Q: The target is the methylated-DNA-[protein]-cysteine S-methyltransferase DNA binding domain-containing protein from Actinomycetes.

Target sequence: MDSVTDRVVEVVDSIPEGRVMTYGAVARVAGTGARAVGRVLHDGGHDIPWWRVVDAGGRPYGAATEYVRKRFLEESTPLDVDRRGTVVNLATASWSPDERHA

Starting nanobody binder, numbered sequentially along the chain: QVQLVESGGGLVQPGGSLRLSCAASGRTSDNEDDYEMAWFRQAPGQGLEAVATINLFFGSTYYADSVKGRFTISRDNSKNTLYLQMNSLRAEDTAVYYCAARNIFEDGRTYWGQGTLVTVSS

Folding the sequences together gives this model.
Amino acid sequence: MDSVTDRVVEVVDSIPEGRVMTYGAVARVAGTGARAVGRVLHDGGHDIPWWRVVDAGGRPYGAATEYVRKRFLEESTPLDVDRRGTVVNLATASWSPDERHA
Amino acid sequence: QVQLVESGGGLVQPGGSLRLSCAASGRTSDNEDDYEMAWFRQAPGQGLEAVATINLFFGSTYYADSVKGRFTISRDNSKNTLYLQMNSLRAEDTAVYYCAARNIFEDGRTYWGQGTLVTVSS
């Protein structure tokens, strides 16, 4: 489990339903750069919850697609109703692996 | 440091069309696609409204409900120019239109253009 791709996949796969991480936050945990995280998600080929990774404004990859909207609704992800399309409320939905959930 | 300059505003009749341009400079060839770019507008006495956005890294676009089907955001593939094609214009589209850019991966300020006035009037 030493490649950048493997570490990014592991971090992203750990994000709970209804929560998200920014590219920068994933990168810090995975020991890489935020652009490299973006590349791993863009290149695809991984069965991971990639929609739970968002930019600094709360937008996931594919934000306008029906697929992403359905995933967020199914997971009860807090969304910002004043933004266009699928935008996550980062103040409410941001997650870190260090959080304690008993 | 990113610089943005808008052009293409003017007076147009309802139902008409305009195409706005935003020339961007100051991004490197390594990170020119690392930005979300957008058009905002501000009517007199109103706040800023996000009209359309484009994520240059992923290529996805987003539109305000008030402009869906009428406005199209796009980018010149080989250039640092962002466009807003505005069709079927209405009086309520009258505003100063601003181009904006923000790096997707890094926390940072939003860069703004100076604005270009669009007036939709008989």

A: All structures and binding changes here are computed predictions, not measurements.

Q: With the starting binder as the template, does Glu36Asp + Phe58Ser + Phe105Val bind more tightly or more loosely?

A: Far more loosely, the prediction says, so the template stays. Binder Glu36 forms a salt bridge with target Arg59, Phe58 rests against target Tyr23, His42 and Tyr61, and Phe105 against target Tyr23, Ala34 and Arg35. The variant has no reliable pose. Shortening all three side chains probably sacrifices reach and packing, though their effects cannot be separated.

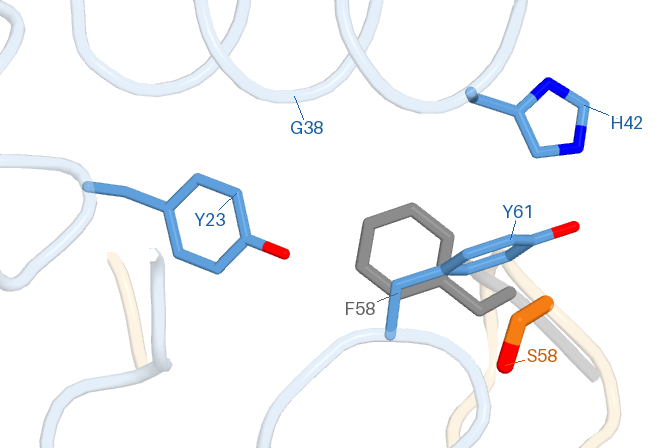
Phe58Ser is overlaid on the template's pose near target Tyr23, His42 and Tyr61, with the old side chain gray, the new one orange and target residues blue. In every panel, a dashed line is a polar contact in that particular model; a bond that most other predictions lack is treated as absent in the text.

Q: Is Phe105Tyr likely to gain or lose affinity?

A: It is predicted to lose a great deal. Adding just a hydroxyl to the ring beside target Tyr23, Ala34 and Arg35 leaves the binder without a convincing placement. That spot may lack room or a hydrogen-bond partner for a polar tip.

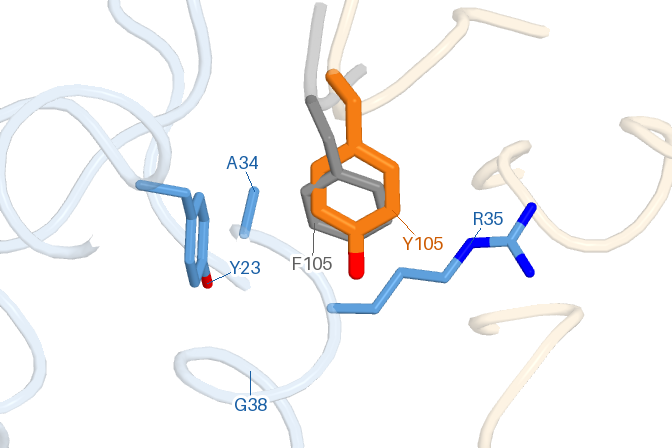
Phe105Tyr is shown with target Tyr23, Ala34, Arg35 and Gly38.

Q: Would I regret ordering Asp34Ala + Tyr62Glu + Arg102Tyr?

A: No, predicted binding improves greatly, and this becomes the template. Binder Ala34 gives up the aspartate's salt bridge to target Arg35, but binder Asp33 takes over that pairing. Tyr62 lies against target Arg84 and Gly85 and hydrogen-bonds to the backbone of target Arg83, whereas Glu62 forms a salt bridge with target Arg59 and touches target Ala64. Arg102 only grazes target Gly57, while Tyr102 hydrogen-bonds to that residue's backbone and meets target Asp55 and Arg84.

Binder Glu36 also gains packing against target Arg59 and a salt bridge to target Arg84. A more negative binder plausibly suits this arginine-rich surface, but this variant cannot assign credit to any one replacement.

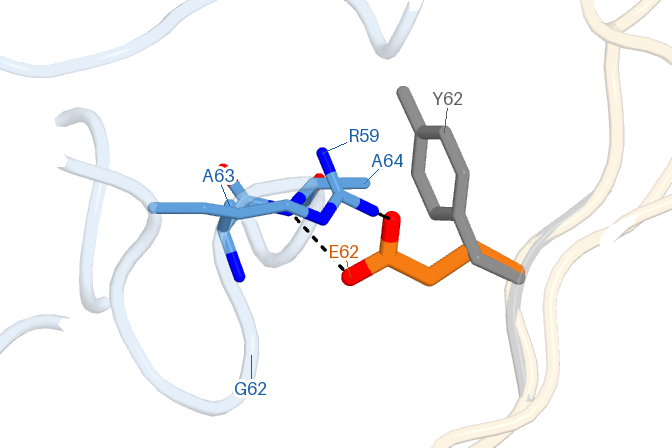
Tyr62Glu is shown near target Arg59 and Ala64, with the earlier binder overlaid on the variant's pose.

Q: Does Glu36Asp alone compromise binding relative to the template?

A: Yes, severely in the prediction. Binder Glu36 pairs with both Arg59 and Arg84 of the target, despite the like charge of target Asp55 nearby. Aspartate keeps the charge but yields no dependable pose, suggesting that glutamate's extra carbon supplies necessary reach.

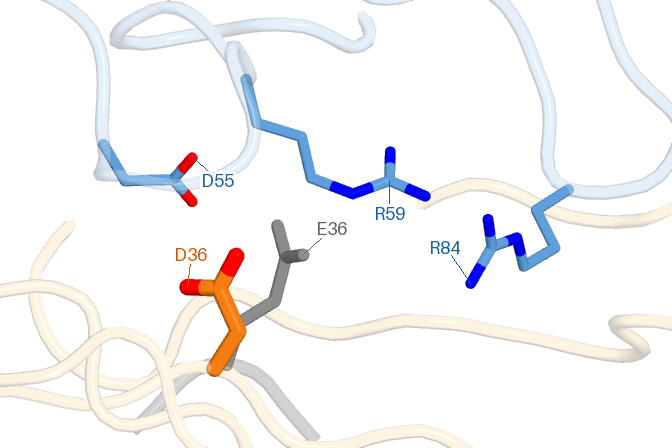
Glu36Asp is shown with target Asp55, Arg59 and Arg84.

Q: Does Phe57Ala + Phe58Thr + Tyr102Trp compromise recognition of the target?

A: Yes, predicted recognition is much poorer, with no settled pose. Binder Phe57 covers target Arg35, Gly38 and Arg39, and Phe58 covers target Tyr23, Gly38, Leu41, His42 and Tyr61. Removing both rings probably strips packing from this largely helical patch, although the bulkier Trp102 may contribute.

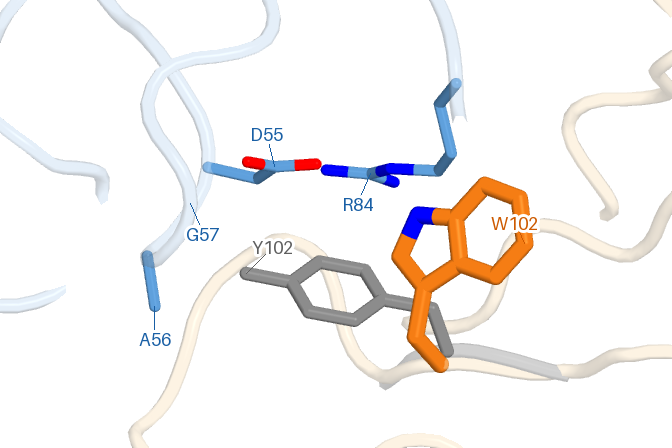
Tyr102Trp is overlaid on the template's pose near target Asp55, Gly57 and Arg84.

Q: What is the effect of Ile104Leu on affinity?

A: Computed affinity drops sharply. Both side chains merely brush target Tyr23, Asp55 and Ala56, while neighbouring binder Phe105 loses its contact with target Gly38. The different branching may shift the loop, but the contacts hardly explain so large a loss.

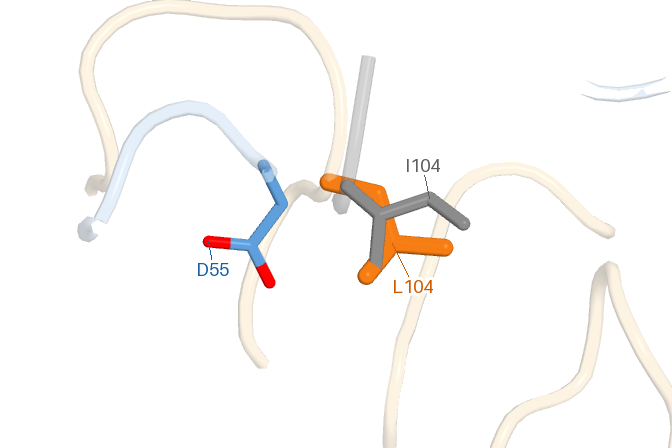
Ile104Leu is shown beside target Asp55.

Q: Does Ser60Arg bind more tightly or more loosely than the template?

A: Much more loosely, as modelled. Binder Ser60 has no consistent target contact, and the variant cannot be placed reliably, so contacts offer no explanation. A large positive side chain may be unwelcome near this arginine-rich site.

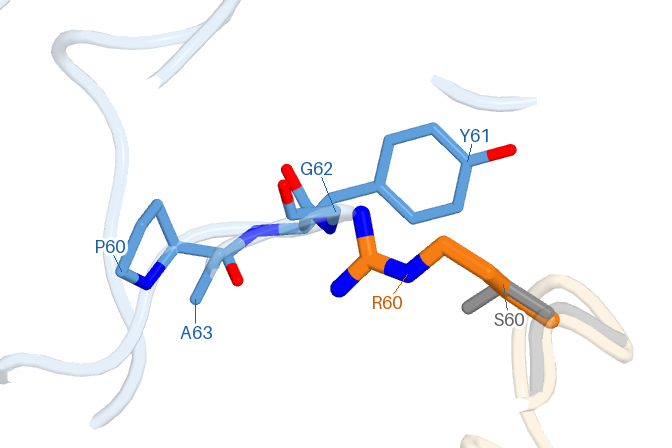
Ser60Arg is overlaid on the template's pose near target Pro60, Tyr61, Gly62 and Ala63.

Q: Should Glu36Arg + Phe57Val + Phe105Tyr gain or lose affinity?

A: A large loss is expected, and no credible pose emerges. Binder position 36 turns positive where it faces target Arg59 and Arg84, and position 57 loses its ring against the target helix. Either could hurt, and Phe105Tyr is already unfavorable alone in the starting binder.

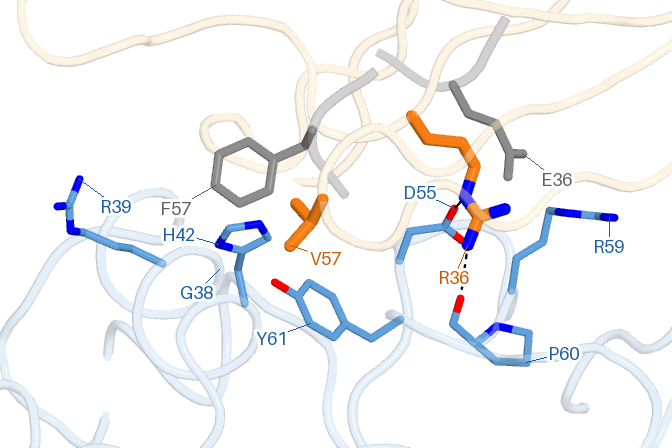
Glu36Arg + Phe57Val is shown with target Gly38, Arg39, His42, Asp55 and Arg59.

Q: Is Tyr102Thr something I'd regret ordering?

A: No, predicted binding improves, and the template now carries Thr102. Tyrosine's packing against target Asp55 and Arg84 and its hydrogen bond to target Gly57 give way to a faint touch on that Arg84. Lost contacts do not explain a gain, though a smaller residue might let the surrounding interface settle more comfortably.

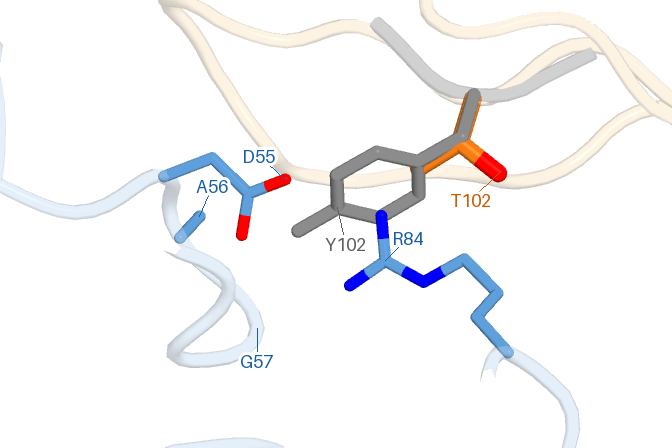
Tyr102Thr is shown with target Asp55, Gly57 and Arg84.

Q: Does Glu62Asp compromise binding relative to this template?

A: Yes, modelled binding weakens. The shorter acid still touches target Ala64 but loses the salt bridge to target Arg59, presumably for lack of reach. Binder Phe58 also loses contact with target Leu41, and a new backbone hydrogen bond between binder Ile104 and target Ala56 apparently does not compensate.

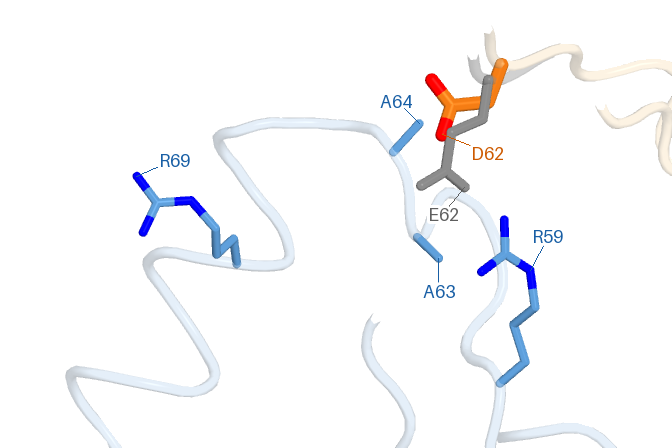
Glu62Asp is shown with target Arg59, Ala63, Ala64 and Arg69.

Q: Does Ala34Asp + Thr61Ile + Glu62Tyr compromise recognition?

A: Yes, predicted recognition suffers greatly. Binder Asp34 regains its salt bridge to target Arg35, but binder Asp33 loses its own. Binder position 61 makes no lasting contact either way. Tyr62 still touches target Ala64 but cannot form the salt bridge to target Arg59, and binder Glu36 stops packing against that arginine. These losses seem to outweigh a new hydrogen bond from binder Thr102 to target Arg84.

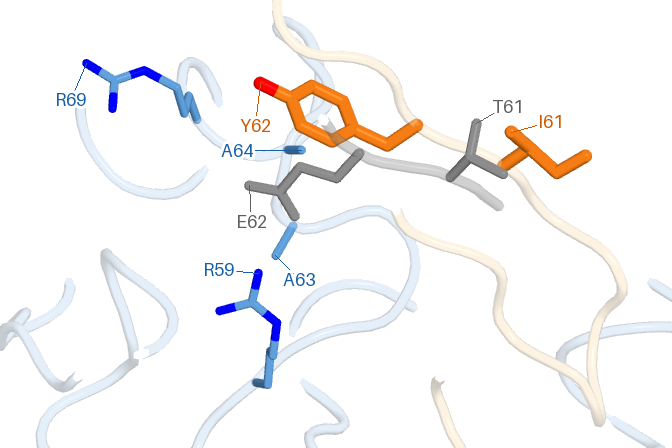
Thr61Ile + Glu62Tyr is shown with target Arg59, Ala64 and Arg69.

Q: How does Phe57Leu + Glu62Gln + Asp107Phe affect affinity?

A: Predicted affinity falls steeply, and the pose becomes uncertain. Leu57 lacks the ring that lies along target Arg35, Gly38, Arg39 and His42, and Gln62 lacks the charge that pairs with target Arg59. Phe107 replaces an acid that only skims target Ala56. Any of these could contribute.

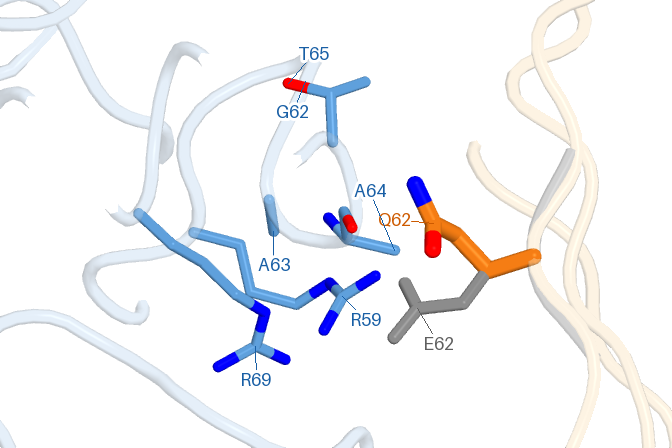
Glu62Gln is overlaid on the template's pose near target Arg59, Ala64 and Arg69.

Q: Is binding tighter or looser with Ser60Met + Phe105Glu + Gly108Pro?

A: Far looser in the prediction, with no trustworthy pose. Binder Ser60 and Gly108 only graze target Tyr61 and Ala56, respectively, while Phe105 nestles against target Tyr23, Ala34, Arg35 and Gly38. Burying a charge in that ring's place is probably costly, and proline may distort the loop, but neither effect is isolated.

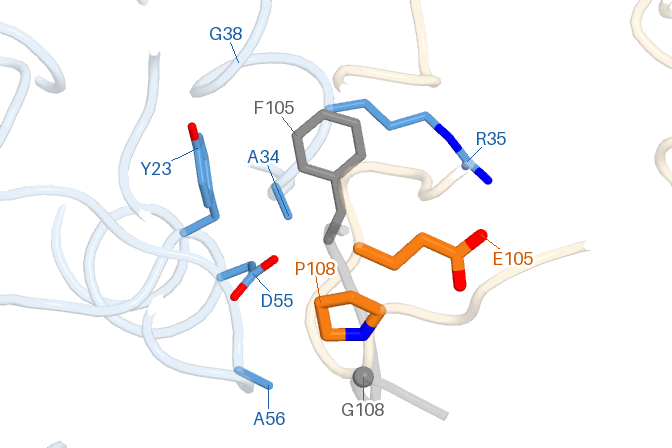
Phe105Glu + Gly108Pro is shown with target Tyr23, Ala34, Arg35 and Ala56.

Q: Is Glu62Tyr by itself likely to gain or lose affinity?

A: It is expected to lose heavily. Contact with target Ala64 survives and binder Thr102 gains a hydrogen bond to target Arg84, but position 62's salt bridge to target Arg59 disappears. So does the packing of binder Glu36 against that arginine and of binder Phe40 against target Arg83. This suggests that Glu62 helps seat the wider interface.

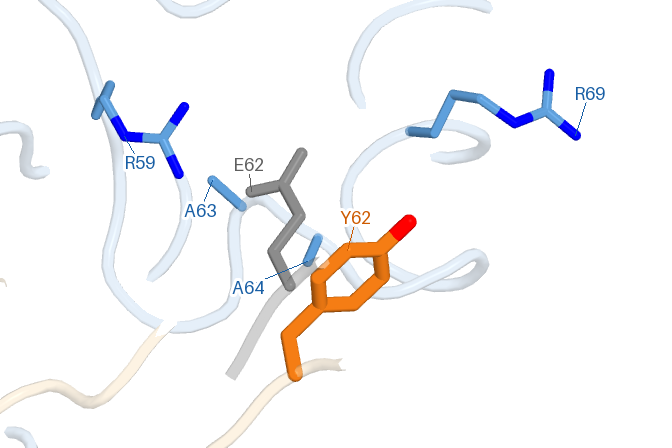
Glu62Tyr is shown with target Arg59, Ala63, Ala64 and Arg69.

Q: Would I regret ordering Ala34Asp + Ser60Arg + Glu62Tyr?

A: Probably, since computed binding is much worse. Binder Arg60 packs against and hydrogen-bonds to target Tyr61, which serine scarcely reaches, and binder Asp34 takes target Arg35 over from binder Asp33. However, target Arg59 loses both Glu62's salt bridge and Glu36's packing, and binder Phe58 loses target Leu41. The added contacts do not rescue Glu62Tyr.

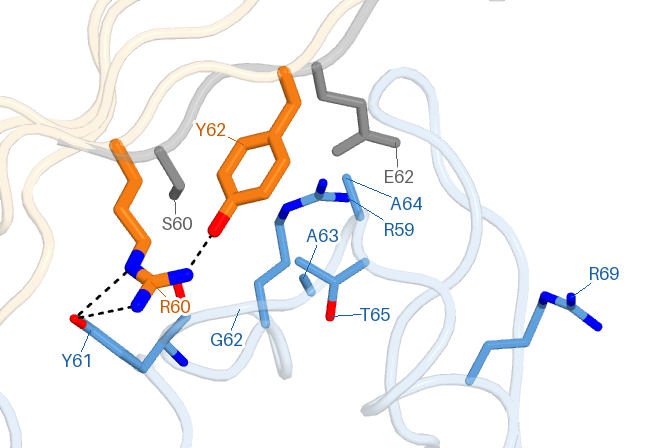
Ser60Arg + Glu62Tyr is shown with target Arg59, Tyr61 and Ala64.

Q: Does Glu36Arg + Phe58Gln + Ile104Phe compromise binding relative to the template?

A: Yes, the predicted loss is large, and no clear binding mode remains. Binder Arg36 could repel target Arg59 and Arg84, Gln58 puts a polar group into the patch around target Leu41 and Tyr61, and Phe104 adds bulk where isoleucine now meets target Tyr23. Their individual shares are unknown.

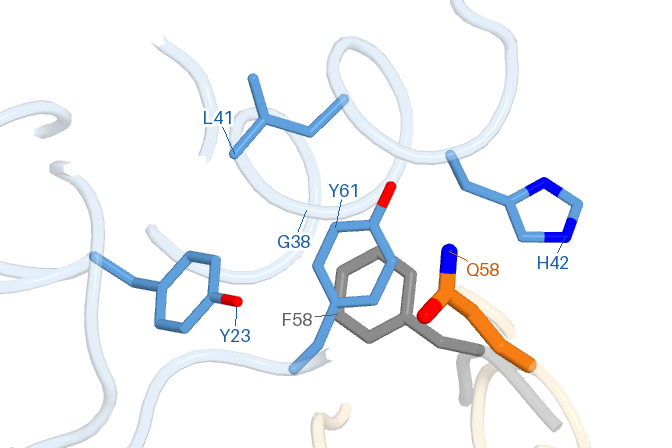
Phe58Gln is overlaid on the template's pose near target Tyr23, Leu41, His42 and Tyr61.

Q: Does Phe57Tyr + Ile104Tyr + Glu106Trp compromise recognition?

A: Yes, modelled recognition is far worse. All three binder side chains grow: position 57 against the target helix bearing Gly38, position 104 beside target Tyr23, and position 106 at a glancing contact with target Ala56. Crowding is plausible, but there is no reliable pose to confirm it.

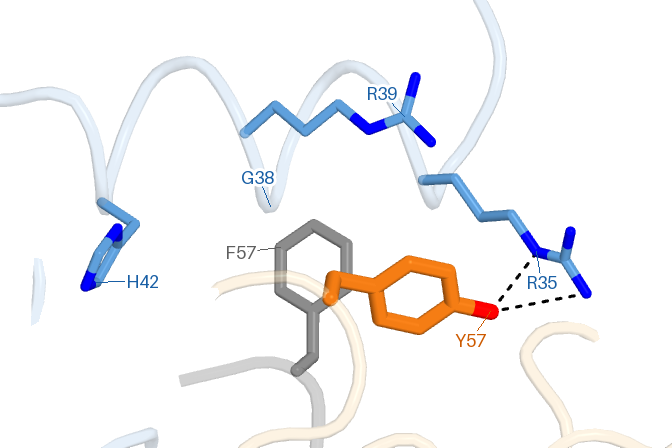
Phe57Tyr is shown with target Arg35, Gly38, Arg39 and His42.

Q: What does Asp107Phe alone do to affinity?

A: Predicted affinity decreases greatly, and the binder's placement is unresolved. Binder Asp107 hardly touches target Ala56, so direct contacts do not explain this. The aspartate may support the loop's shape or contribute useful negative charge.

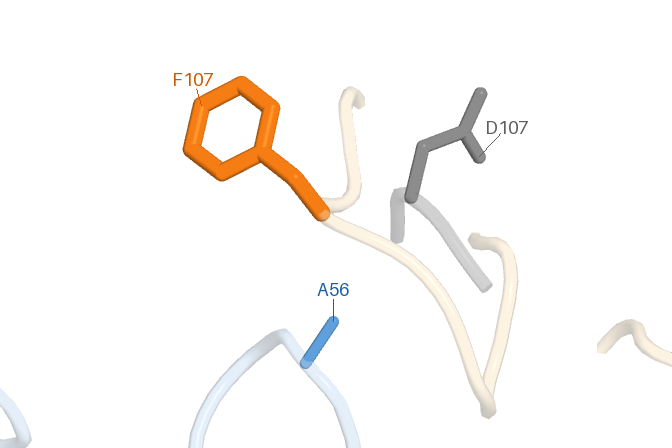
Asp107Phe is shown beside target Ala56.

Q: Which design comes out best overall?

A: The one carrying Asp34Ala + Tyr62Glu + Arg102Thr. It is predicted to bind far better than the starting binder, with moderate confidence in its interface.

Its sequence is: QVQLVESGGGLVQPGGSLRLSCAASGRTSDNEDAYEMAWFRQAPGQGLEAVATINLFFGSTEYADSVKGRFTISRDNSKNTLYLQMNSLRAEDTAVYYCAATNIFEDGRTYWGQGTLVTVSS

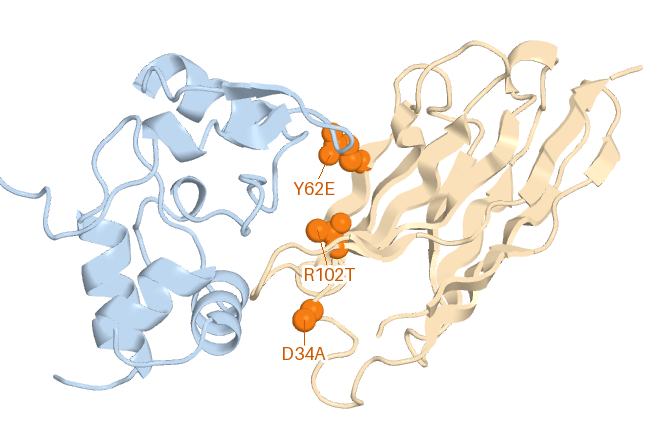
The final complex shows the target in pale blue and the binder in pale orange, with side chains that differ from the start as orange spheres.

Q: What does this target want from a binder?

A: The predictions favor acids that reach the target's arginines: binder Asp33 for Arg35, Glu36 for Arg59 and Arg84, and Glu62 for Arg59. Length appears to matter along with charge, since aspartate does worse at both 36 and 62.

They also favor phenylalanines at binder positions 57, 58 and 105, covering target Tyr23 and the helical surface around target Gly38, although 57 and 58 are only ever replaced alongside other residues. Binder Ile104 adds packing against target Tyr23, and framework Phe40 and Trp112 lie against target Arg83. At binder position 102, threonine is preferred to tyrosine.

The predictions argue against shortening or removing those glutamates, adding a hydroxyl to binder Phe105, or exchanging Ile104 for leucine. Sparse contact does not make a position free to change, as Ser60Arg and Asp107Phe each sharply weaken predicted binding.